# Nanobody mutations against a Marinimicrobia response regulatory domain

The target was a response regulatory domain-containing protein from a Marinimicrobia bacterium, possibly just one domain of it.

Target sequence: MSNIYLYTNDVELGTKLTDRLLQLDHSTKFLDSLAALADENSLVVVDLDDSEATPDTIKALKLKYPDLRLIGFMTQIQKQLRDDYRRSGCEMVYLRSALIKNPDSILLEDDRK

Starting nanobody (VHH): EVQLVESGGGLVQAGGSLRLSCAASGSISSINIMGWYRQAPGKQRVVVASIFYGGKTLYSNSVKGRFTISRDNAKNTVYLQMNSLKPEDTAVYYCWLFLLGGKSYWGQGTQVTVSS

Backbone model:
């Protein structure tokens, strides 16, 4: 199982995601900065409402770590911005409320084999 | 089994300070989250502050800059320093602990009342 990193200052989402993952016997780590990421084979959950997060930042991470998985979330879906993030390397962009409601079905679903 | 013992609540005037403590007894995995929820009358219980494995802290927007969460890992104790208290901070504050392996624990709550 790849490590899961959280880049967010959202206390409700951060607490709920971490709690759910702990229930499933998975720990998470927080990133204080997207530039601090050093784990090239990880899943990173990115708060796209944060000022450090831009399509250019995401593209740079994906170029640096081609196998990195990136999932973003927004409090309100902005179609053009979401599409920019997906083109830059986010495999999905979720609504914040959807991620809070069903974090394990969204974060862990791809681990089937 | 883990027990959570809360202390530090009470009545305080607006602008004042309180420090809440919550000591966890029993055997506890080092991979855990501790923190504080609060519930105002007629409202849903909401997270106020969390301290995560590795020391990361997060705060609700309503308390950022006024409240500070900290922990003493040797004593398995979490603290909430509440400064510049406002009447809207009046609530029952619940300590909580979430452990690796799906175990979670809640304190019985401590009343904080902020008078104007």
């Amino acid at each position: 199982m790849s490590n899961i990193y959280l880049y967010t200052n959202d206390v409700e989402l951060g607490t709920k995601l971490t709690d759910r993952l702990l229930q499933l016997d998975h720990s998470t780590k927080f990133l204080d900065s997207l530039a601090a990421l050093a784990d090239e084979n990880s899943l990173v959950v990115v708060d796209l409402d944060d000022s450090e997060a831009t399509p250019d930042t995401i593209k740079a991470l994906k170029l640096k770590y081609p196998d990195l998985r990136l999932i973003g979330f927004m409090t309100q879906i902005q179609k053009q911005l979401r599409d920019d993030y997906r083109r830059s390397g986010c495999e999905m962009v979720y609504l914040r409320s959807a991620l809070i409601k069903n974090p394990d079905s969204i974060l862990l679903e791809d681990d089937r084999k | 089994e883990v027990q959570l013992v809360e202390s530090g609540g009470g009545l305080v005037q607006a602008g004042g300070s309180l420090r809440l403590s919550c000591a966890a007894s029993g055997s506890i995995s080092s991979i855990n989250i501790m923190g504080w929820y609060r519930q105002a009358p007629g409202k849903q219980r909401v997270v106020v502050a969390s301290i995560f494995y590795g020391g990361k802290t997060l705060y609700s927007n309503s308390v950022k800059g006024r409240f500070t969460i900290s922990r003493d890992n040797a004593k398995n104790t979490v603290y909430l320093q509440m400064n510049s208290l406002k009447p809207e901070d009046t609530a029952v504050y619940y300590c909580w602990l979430f452990l690796l392996g799906g175990k979670s624990y809640w304190g019985q709550g401590t009343q904080v009342t902020v008078s104007s």

The site ran along a target helix bearing Val11, Gly14, Thr15, Thr18, Asp19, Leu22 and Gln23. Beside it lay a strand with Thr28 and Phe30, and loops with Asn9, Asp25 and Asp32. Numbering is sequential along each chain and follows no antibody scheme.

All structures were computer models, and all binding outcomes were predictions drawn from them, not measurements. Each round mutated the best design so far, called the reference. Below, mutated positions belong to the binder and the residues they touch to the target.

## Round 1: G101Q/G102R

In CDR3, Gly101 made a backbone hydrogen bond with Leu22, while Gly102 grazed Leu22 and Gln23. Upon mutation, the complex was predicted to form far less readily.

Arg102 packed on Gln23 and formed a salt bridge with Asp25, but the backbone bond vanished and the binder's Leu100 left Leu22. Losing glycine's flexibility may have cost more than the bridge returned.

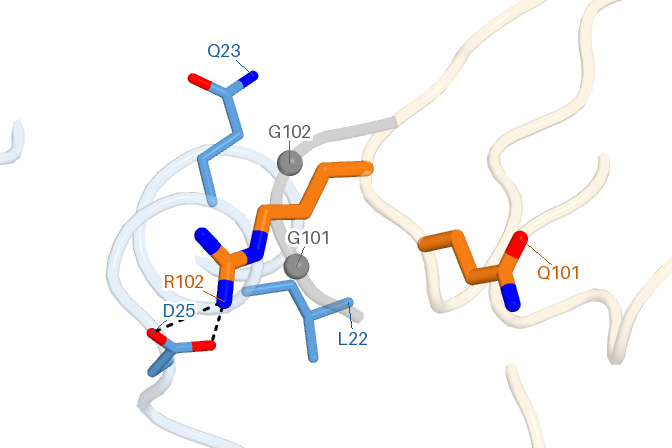
G101Q/G102R near target Leu22, Gln23 and Asp25, with old side chains gray, new ones orange and target residues blue. In every panel, a dashed line is a polar contact in that particular model; the description keeps to bonds found in a majority of the models.

## Round 2: K56R/L99M

Lys56 in CDR2 lay on Phe30 and paired with Asp32; Leu99 in CDR3 brushed Leu22. Benchmarked against the reference, the variant ranked far lower for predicted binding.

No reliable pose emerged, so the cause stayed unclear, although both mutations were conservative.

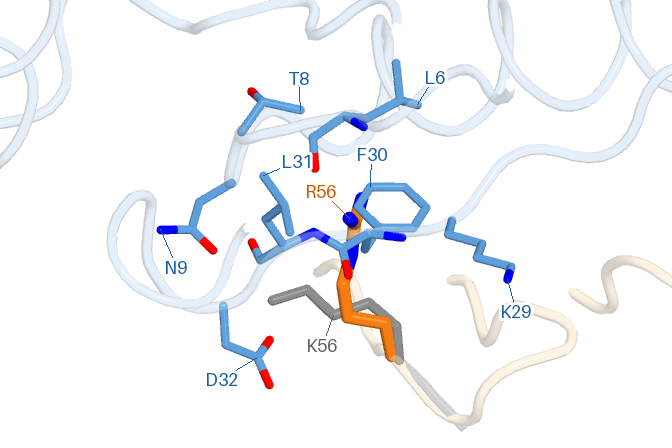
K56R overlaid on the reference pose, near target Phe30 and Asp32.

## Round 3: L99F/L100F

Leu99 skimmed Leu22, and Leu100 rested against Leu22 and Asp25. Once both became phenylalanine, the nanobody was a much weaker binder in the model.

Neither ring found a stable contact, and the binder's Ile33 and Gly101 both lost Leu22. The bulk probably displaced the loop.

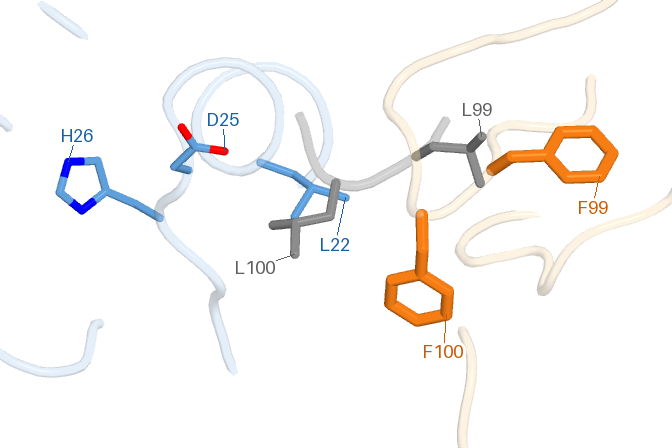
L99F/L100F near target Leu22 and Asp25.

## Round 4: F52L/F98M/L99I

Phe52 in CDR2 covered Gly14, Thr15, Thr18 and Phe30. In CDR3, Phe98 leaned on Asp19 and Leu99 grazed Leu22. With these mutations, the binder was expected to rank far below the reference.

Its placement was uncertain. Leucine may have covered too little of the patch under Phe52.

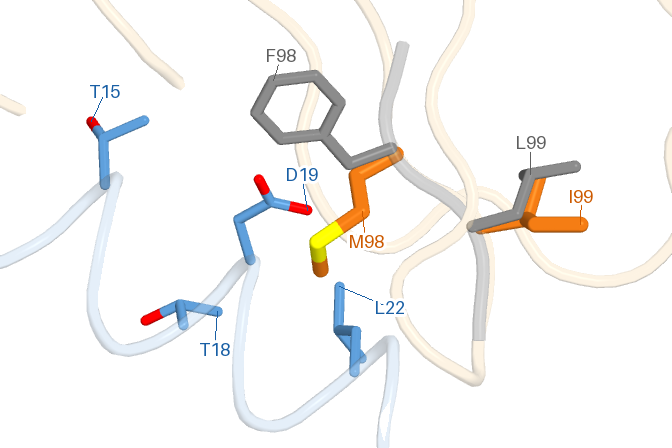
F98M/L99I overlaid on the reference pose, near target Asp19 and Leu22.

## Round 5: Y53F/F98K

Tyr53 in CDR2 had no lasting contact, and Phe98 sat against Asp19. The variant was predicted to bind more tightly and became the reference.

Lys98 formed a salt bridge with Asp19 and packed on it and Leu22, while Phe53 stayed free. The binder's Asn32 gained Leu22 and Trp96 gained Asp19, but Ile33, Leu100 and Gly101 lost their hold on Leu22. A positive charge plausibly suited the aspartate better than a ring, though F98K was not tested alone.

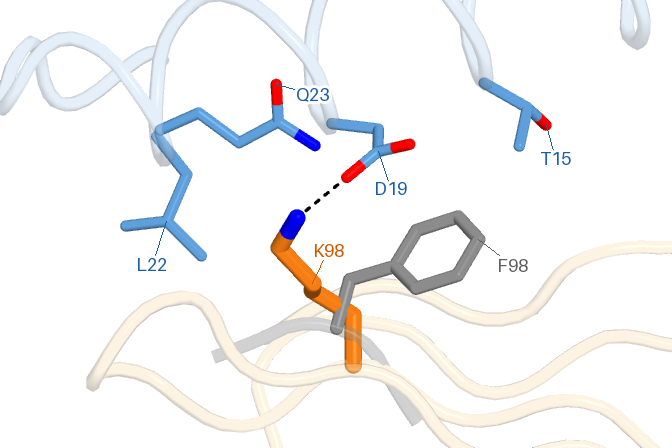
F98K near target Asp19 and Leu22.

## Round 6: I33V/K98Q

Ile33 in CDR1 packed on Thr18 and Asp19, and Lys98 bridged to Asp19. With both mutations in the sequence, computed affinity was lower.

The shorter Val33 lost steady contact. Gln98 kept the packing on Asp19 and Leu22 but offered a neutral hydrogen bond in place of the bridge. Either loss could have mattered.

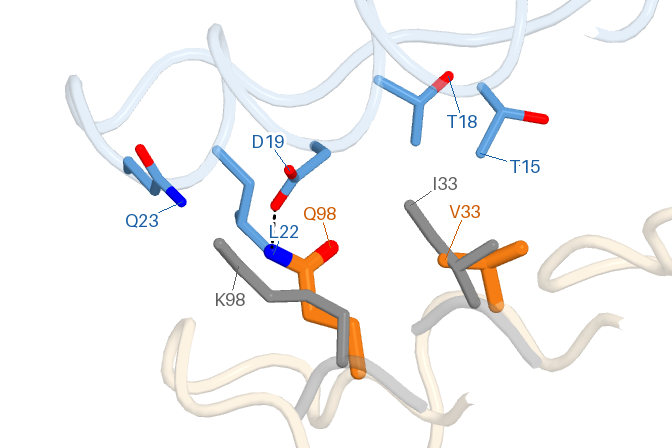
I33V/K98Q near target Thr18, Asp19 and Leu22.

## Round 7: I33Q/Y59W/L100I

Ile33 met Thr18 and Asp19, Tyr59 in CDR2 brushed Asn9 and Val11, and Leu100 now only grazed Leu22. The modelled complex formed far less readily upon mutation.

No pose was dependable. A polar residue at the packed position 33 was one possible cause.

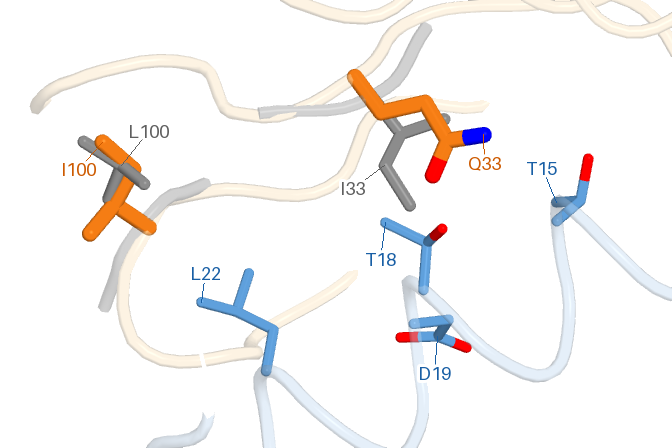
I33Q/L100I overlaid on the reference pose, near target Thr18, Asp19 and Leu22.

## Round 8: S50I/L58D/Y59R

In CDR2, Ser50 hydrogen-bonded to Thr15, Leu58 packed on Asn9, Val11 and Phe30, and Tyr59 skimmed Asn9 and Val11. Against the reference, predicted binding ranked far lower.

The model settled on no clear arrangement. Removing a hydroxyl and putting charge against nonpolar residues could both have hurt.

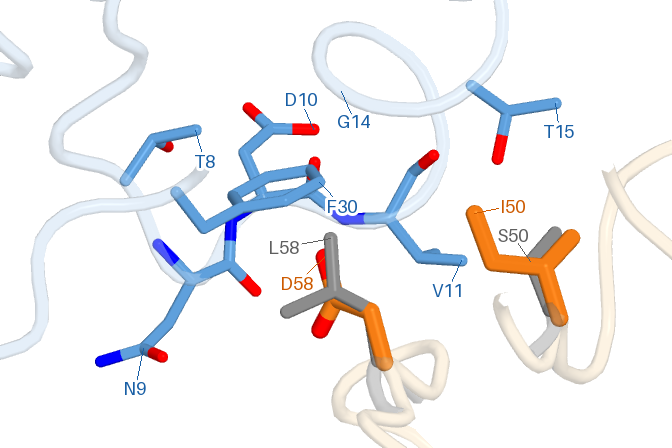
S50I/L58D overlaid on the reference pose, near target Val11, Thr15 and Phe30.

## Round 9: L100S/G101Q/G102R

Leu100 brushed Leu22, Gly101 had no stable partner, and Gly102 grazed Gln23. Once these mutations were introduced, the nanobody became a tighter predicted binder and the new reference.

Arg102 packed on Leu22, Gln23 and Asp25 and formed a salt bridge with Asp25; Ser100 and Gln101 held nothing steadily. Unlike in round 1, Gly101 had no backbone bond left to lose, so the bridge perhaps came cheaply. Ser100 may also have helped.

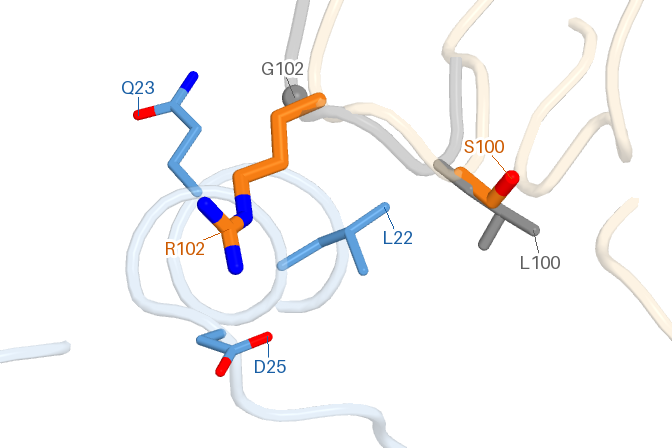
L100S/G102R near target Leu22, Gln23 and Asp25.

## Round 10: Y59D/K98N

Tyr59 lightly touched Asn9 and Val11, while Lys98 engaged Asp19 and Leu22. With this pair, the binder was expected to rank below the reference.

Asp59 kept the same faint contacts, and Asn98 retained only a hydrogen bond to Asp19. As in round 6, this suggested that charge mattered at position 98.

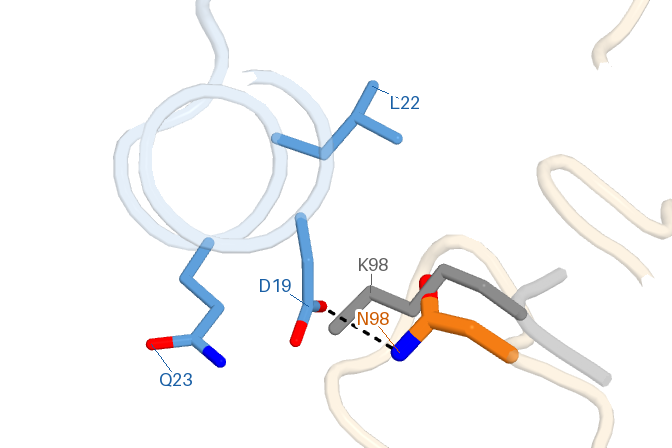
K98N near target Asp19 and Leu22.

## Round 11: I33V/F52E/L58M

Ile33 lay on Thr18 and Asp19, Phe52 spanned the helix and Phe30, and Leu58 met Asn9, Val11 and Phe30. The prediction was for much looser binding.

No trustworthy pose resulted. Burying glutamate where the ring had been was probably costly.

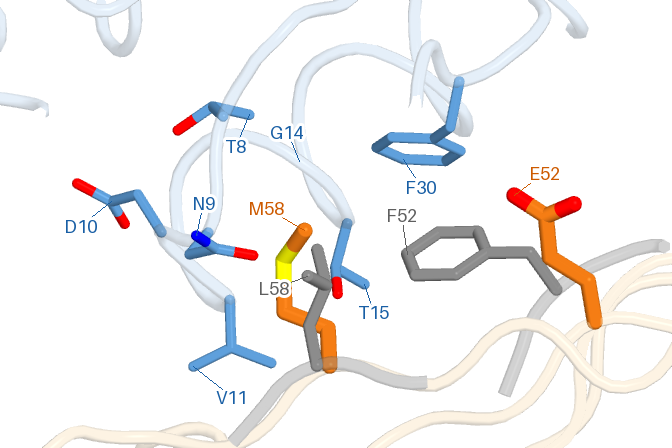
F52E/L58M overlaid on the reference pose, near target Val11, Gly14 and Phe30.

## Round 12: I31A/G55V

Neither Ile31 in CDR1 nor Gly55 in CDR2 touched the target consistently. With both mutated, computed affinity was higher, and the variant became the reference.

The new residues also made no steady contact. However, the binder's Phe53 now packed on Thr18, Leu22 and Thr28, while Arg102 stopped packing on Gln23. The gain seemed indirect, perhaps through loop reshaping that brought Phe53 onto the target.

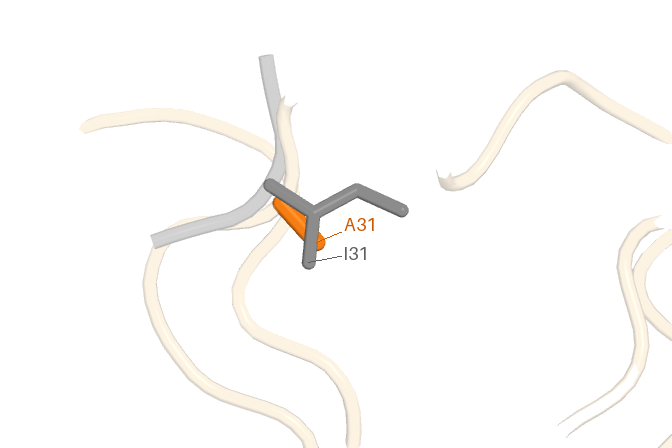
I31A, with no target residue close enough to draw.

## Round 13: I33L/F52I

Ile33 contacted Thr18 and Asp19; Phe52 covered Gly14, Thr15, Thr18 and Phe30. Upon mutation, the complex was predicted to form much less readily.

Leu33 added Leu22, but Ile52 lost Gly14 and Thr15, and the binder's Phe53 came off Phe30. A branched side chain apparently could not replace a flat ring over the glycine.

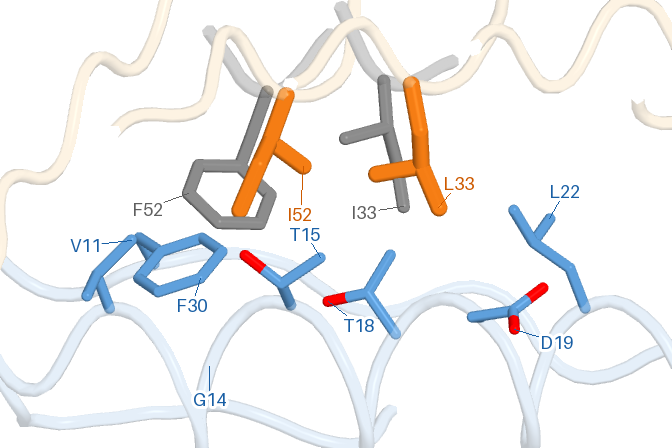
I33L/F52I near target Gly14, Thr15, Thr18 and Phe30.

## Round 14: L58Y/Y59W

Leu58 nestled against Asn9, Val11 and Phe30, with Tyr59 brushing the first two. Benchmarked against the reference, the variant ranked far lower for modelled binding.

Its position was unresolved. The larger rings may have fitted poorly around Val11.

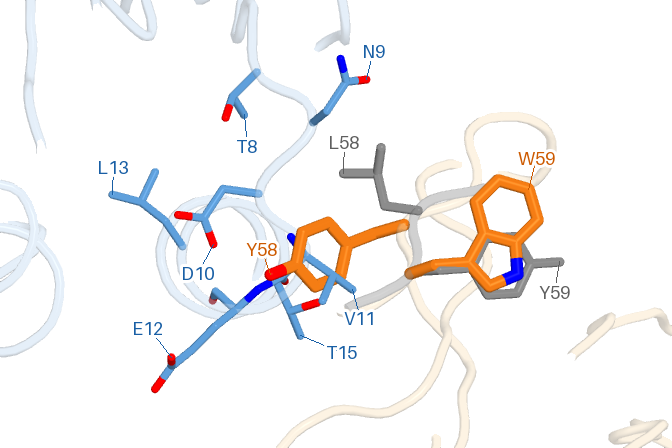
L58Y/Y59W overlaid on the reference pose, near target Asn9 and Val11.

## Round 15: I33F/L58G

Ile33 rested on Thr18 and Asp19, and Leu58 on Asn9, Val11 and Phe30. Once both were replaced, the nanobody became a far weaker predicted binder.

No convincing pose appeared. Crowding at position 33 and a gap at 58 were both plausible.

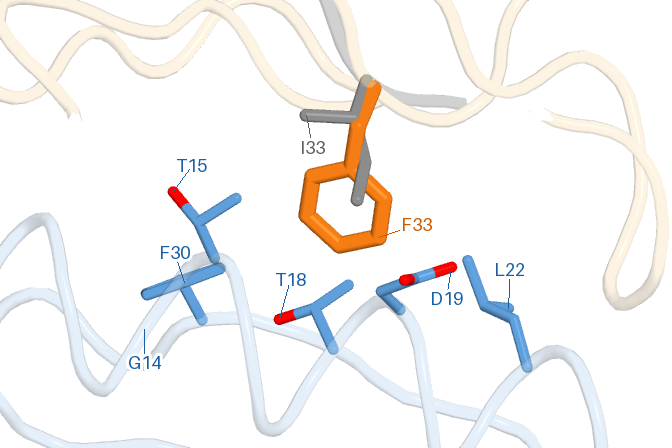
I33F overlaid on the reference pose, near target Thr18 and Asp19.

## Round 16: I33A/F53A/R102I

Ile33 met Thr18 and Asp19, and Phe53 covered Thr18, Leu22, Thr28 and Phe30. Arg102 bridged to Asp25 and hydrogen-bonded to the Gln23 backbone. With these mutations, the binder was expected to rank far below the reference.

Ala33 merely grazed Thr18, and Ala53 and Ile102 disengaged. New packing by the binder's Trp96 on Thr15 and Gln101 on Asp25 apparently could not compensate.

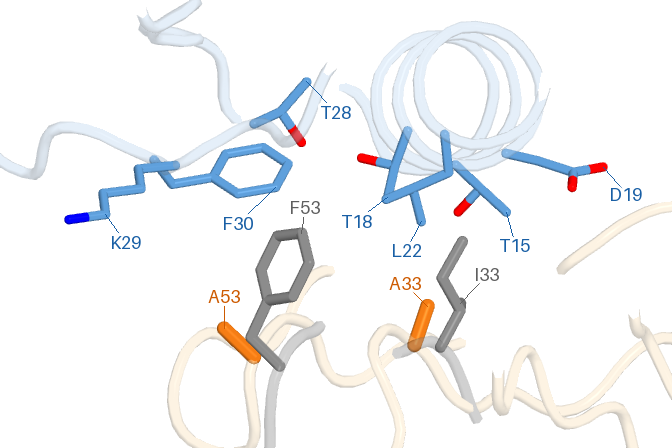
I33A/F53A near target Thr18, Leu22, Thr28 and Phe30.

## Round 17: F52Y/K56I

Phe52 lay across Gly14, Thr15, Thr18 and Phe30, while Lys56 touched Phe30 and paired with Asp32. Binding was predicted to be far looser.

The pose was too uncertain to interpret. A buried hydroxyl or the missing charge could have been responsible.

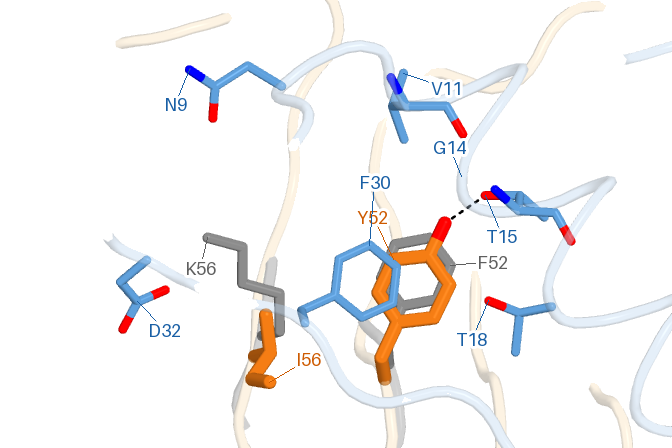
F52Y/K56I near target Gly14, Phe30 and Asp32.

## Final design

The best design came from round 12 and carried I31A/Y53F/G55V/F98K/L100S/G101Q/G102R. It ranked far above the start for predicted binding, with a confidently modelled interface.

Final sequence: EVQLVESGGGLVQAGGSLRLSCAASGSISSANIMGWYRQAPGKQRVVVASIFFGVKTLYSNSVKGRFTISRDNAKNTVYLQMNSLKPEDTAVYYCWLKLSQRKSYWGQGTQVTVSS

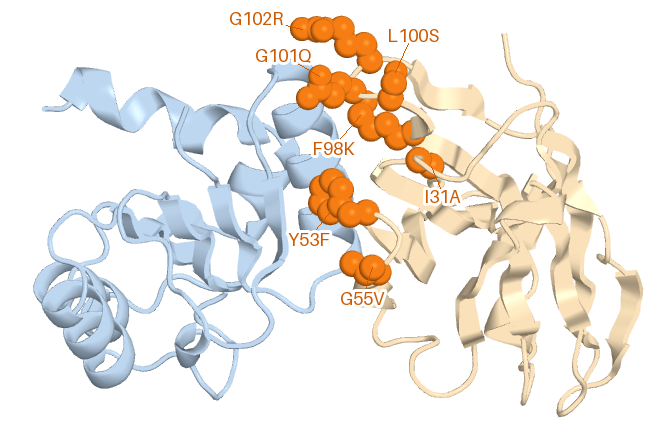
The final complex, with the target pale blue, the binder pale orange and side chains differing from the start as orange spheres.

## What the target wants

The predictions favored a closely fitted hydrophobic center. The binder's Phe52 covered target Gly14 and Thr15, Phe53 reached Leu22 and Thr28, and both met Thr18 and Phe30. Binder Ile33 packed on Thr18 and Asp19, Leu58 and framework Val47 met Val11, and the small Ser50 hydrogen-bonded to Thr15.

Around that center, they favored long, positive binder side chains facing target aspartates: Lys56 to Asp32, Lys98 to Asp19 and Arg102 to Asp25, the last only in a suitable CDR3 context.

They argued against neutralizing these charges, placing rings at both 99 and 100, or replacing binder Ile33, Phe52, Lys56 or Leu58, even with similar residues. Because mutations always came in groups, these preferences for individual positions remain inferences.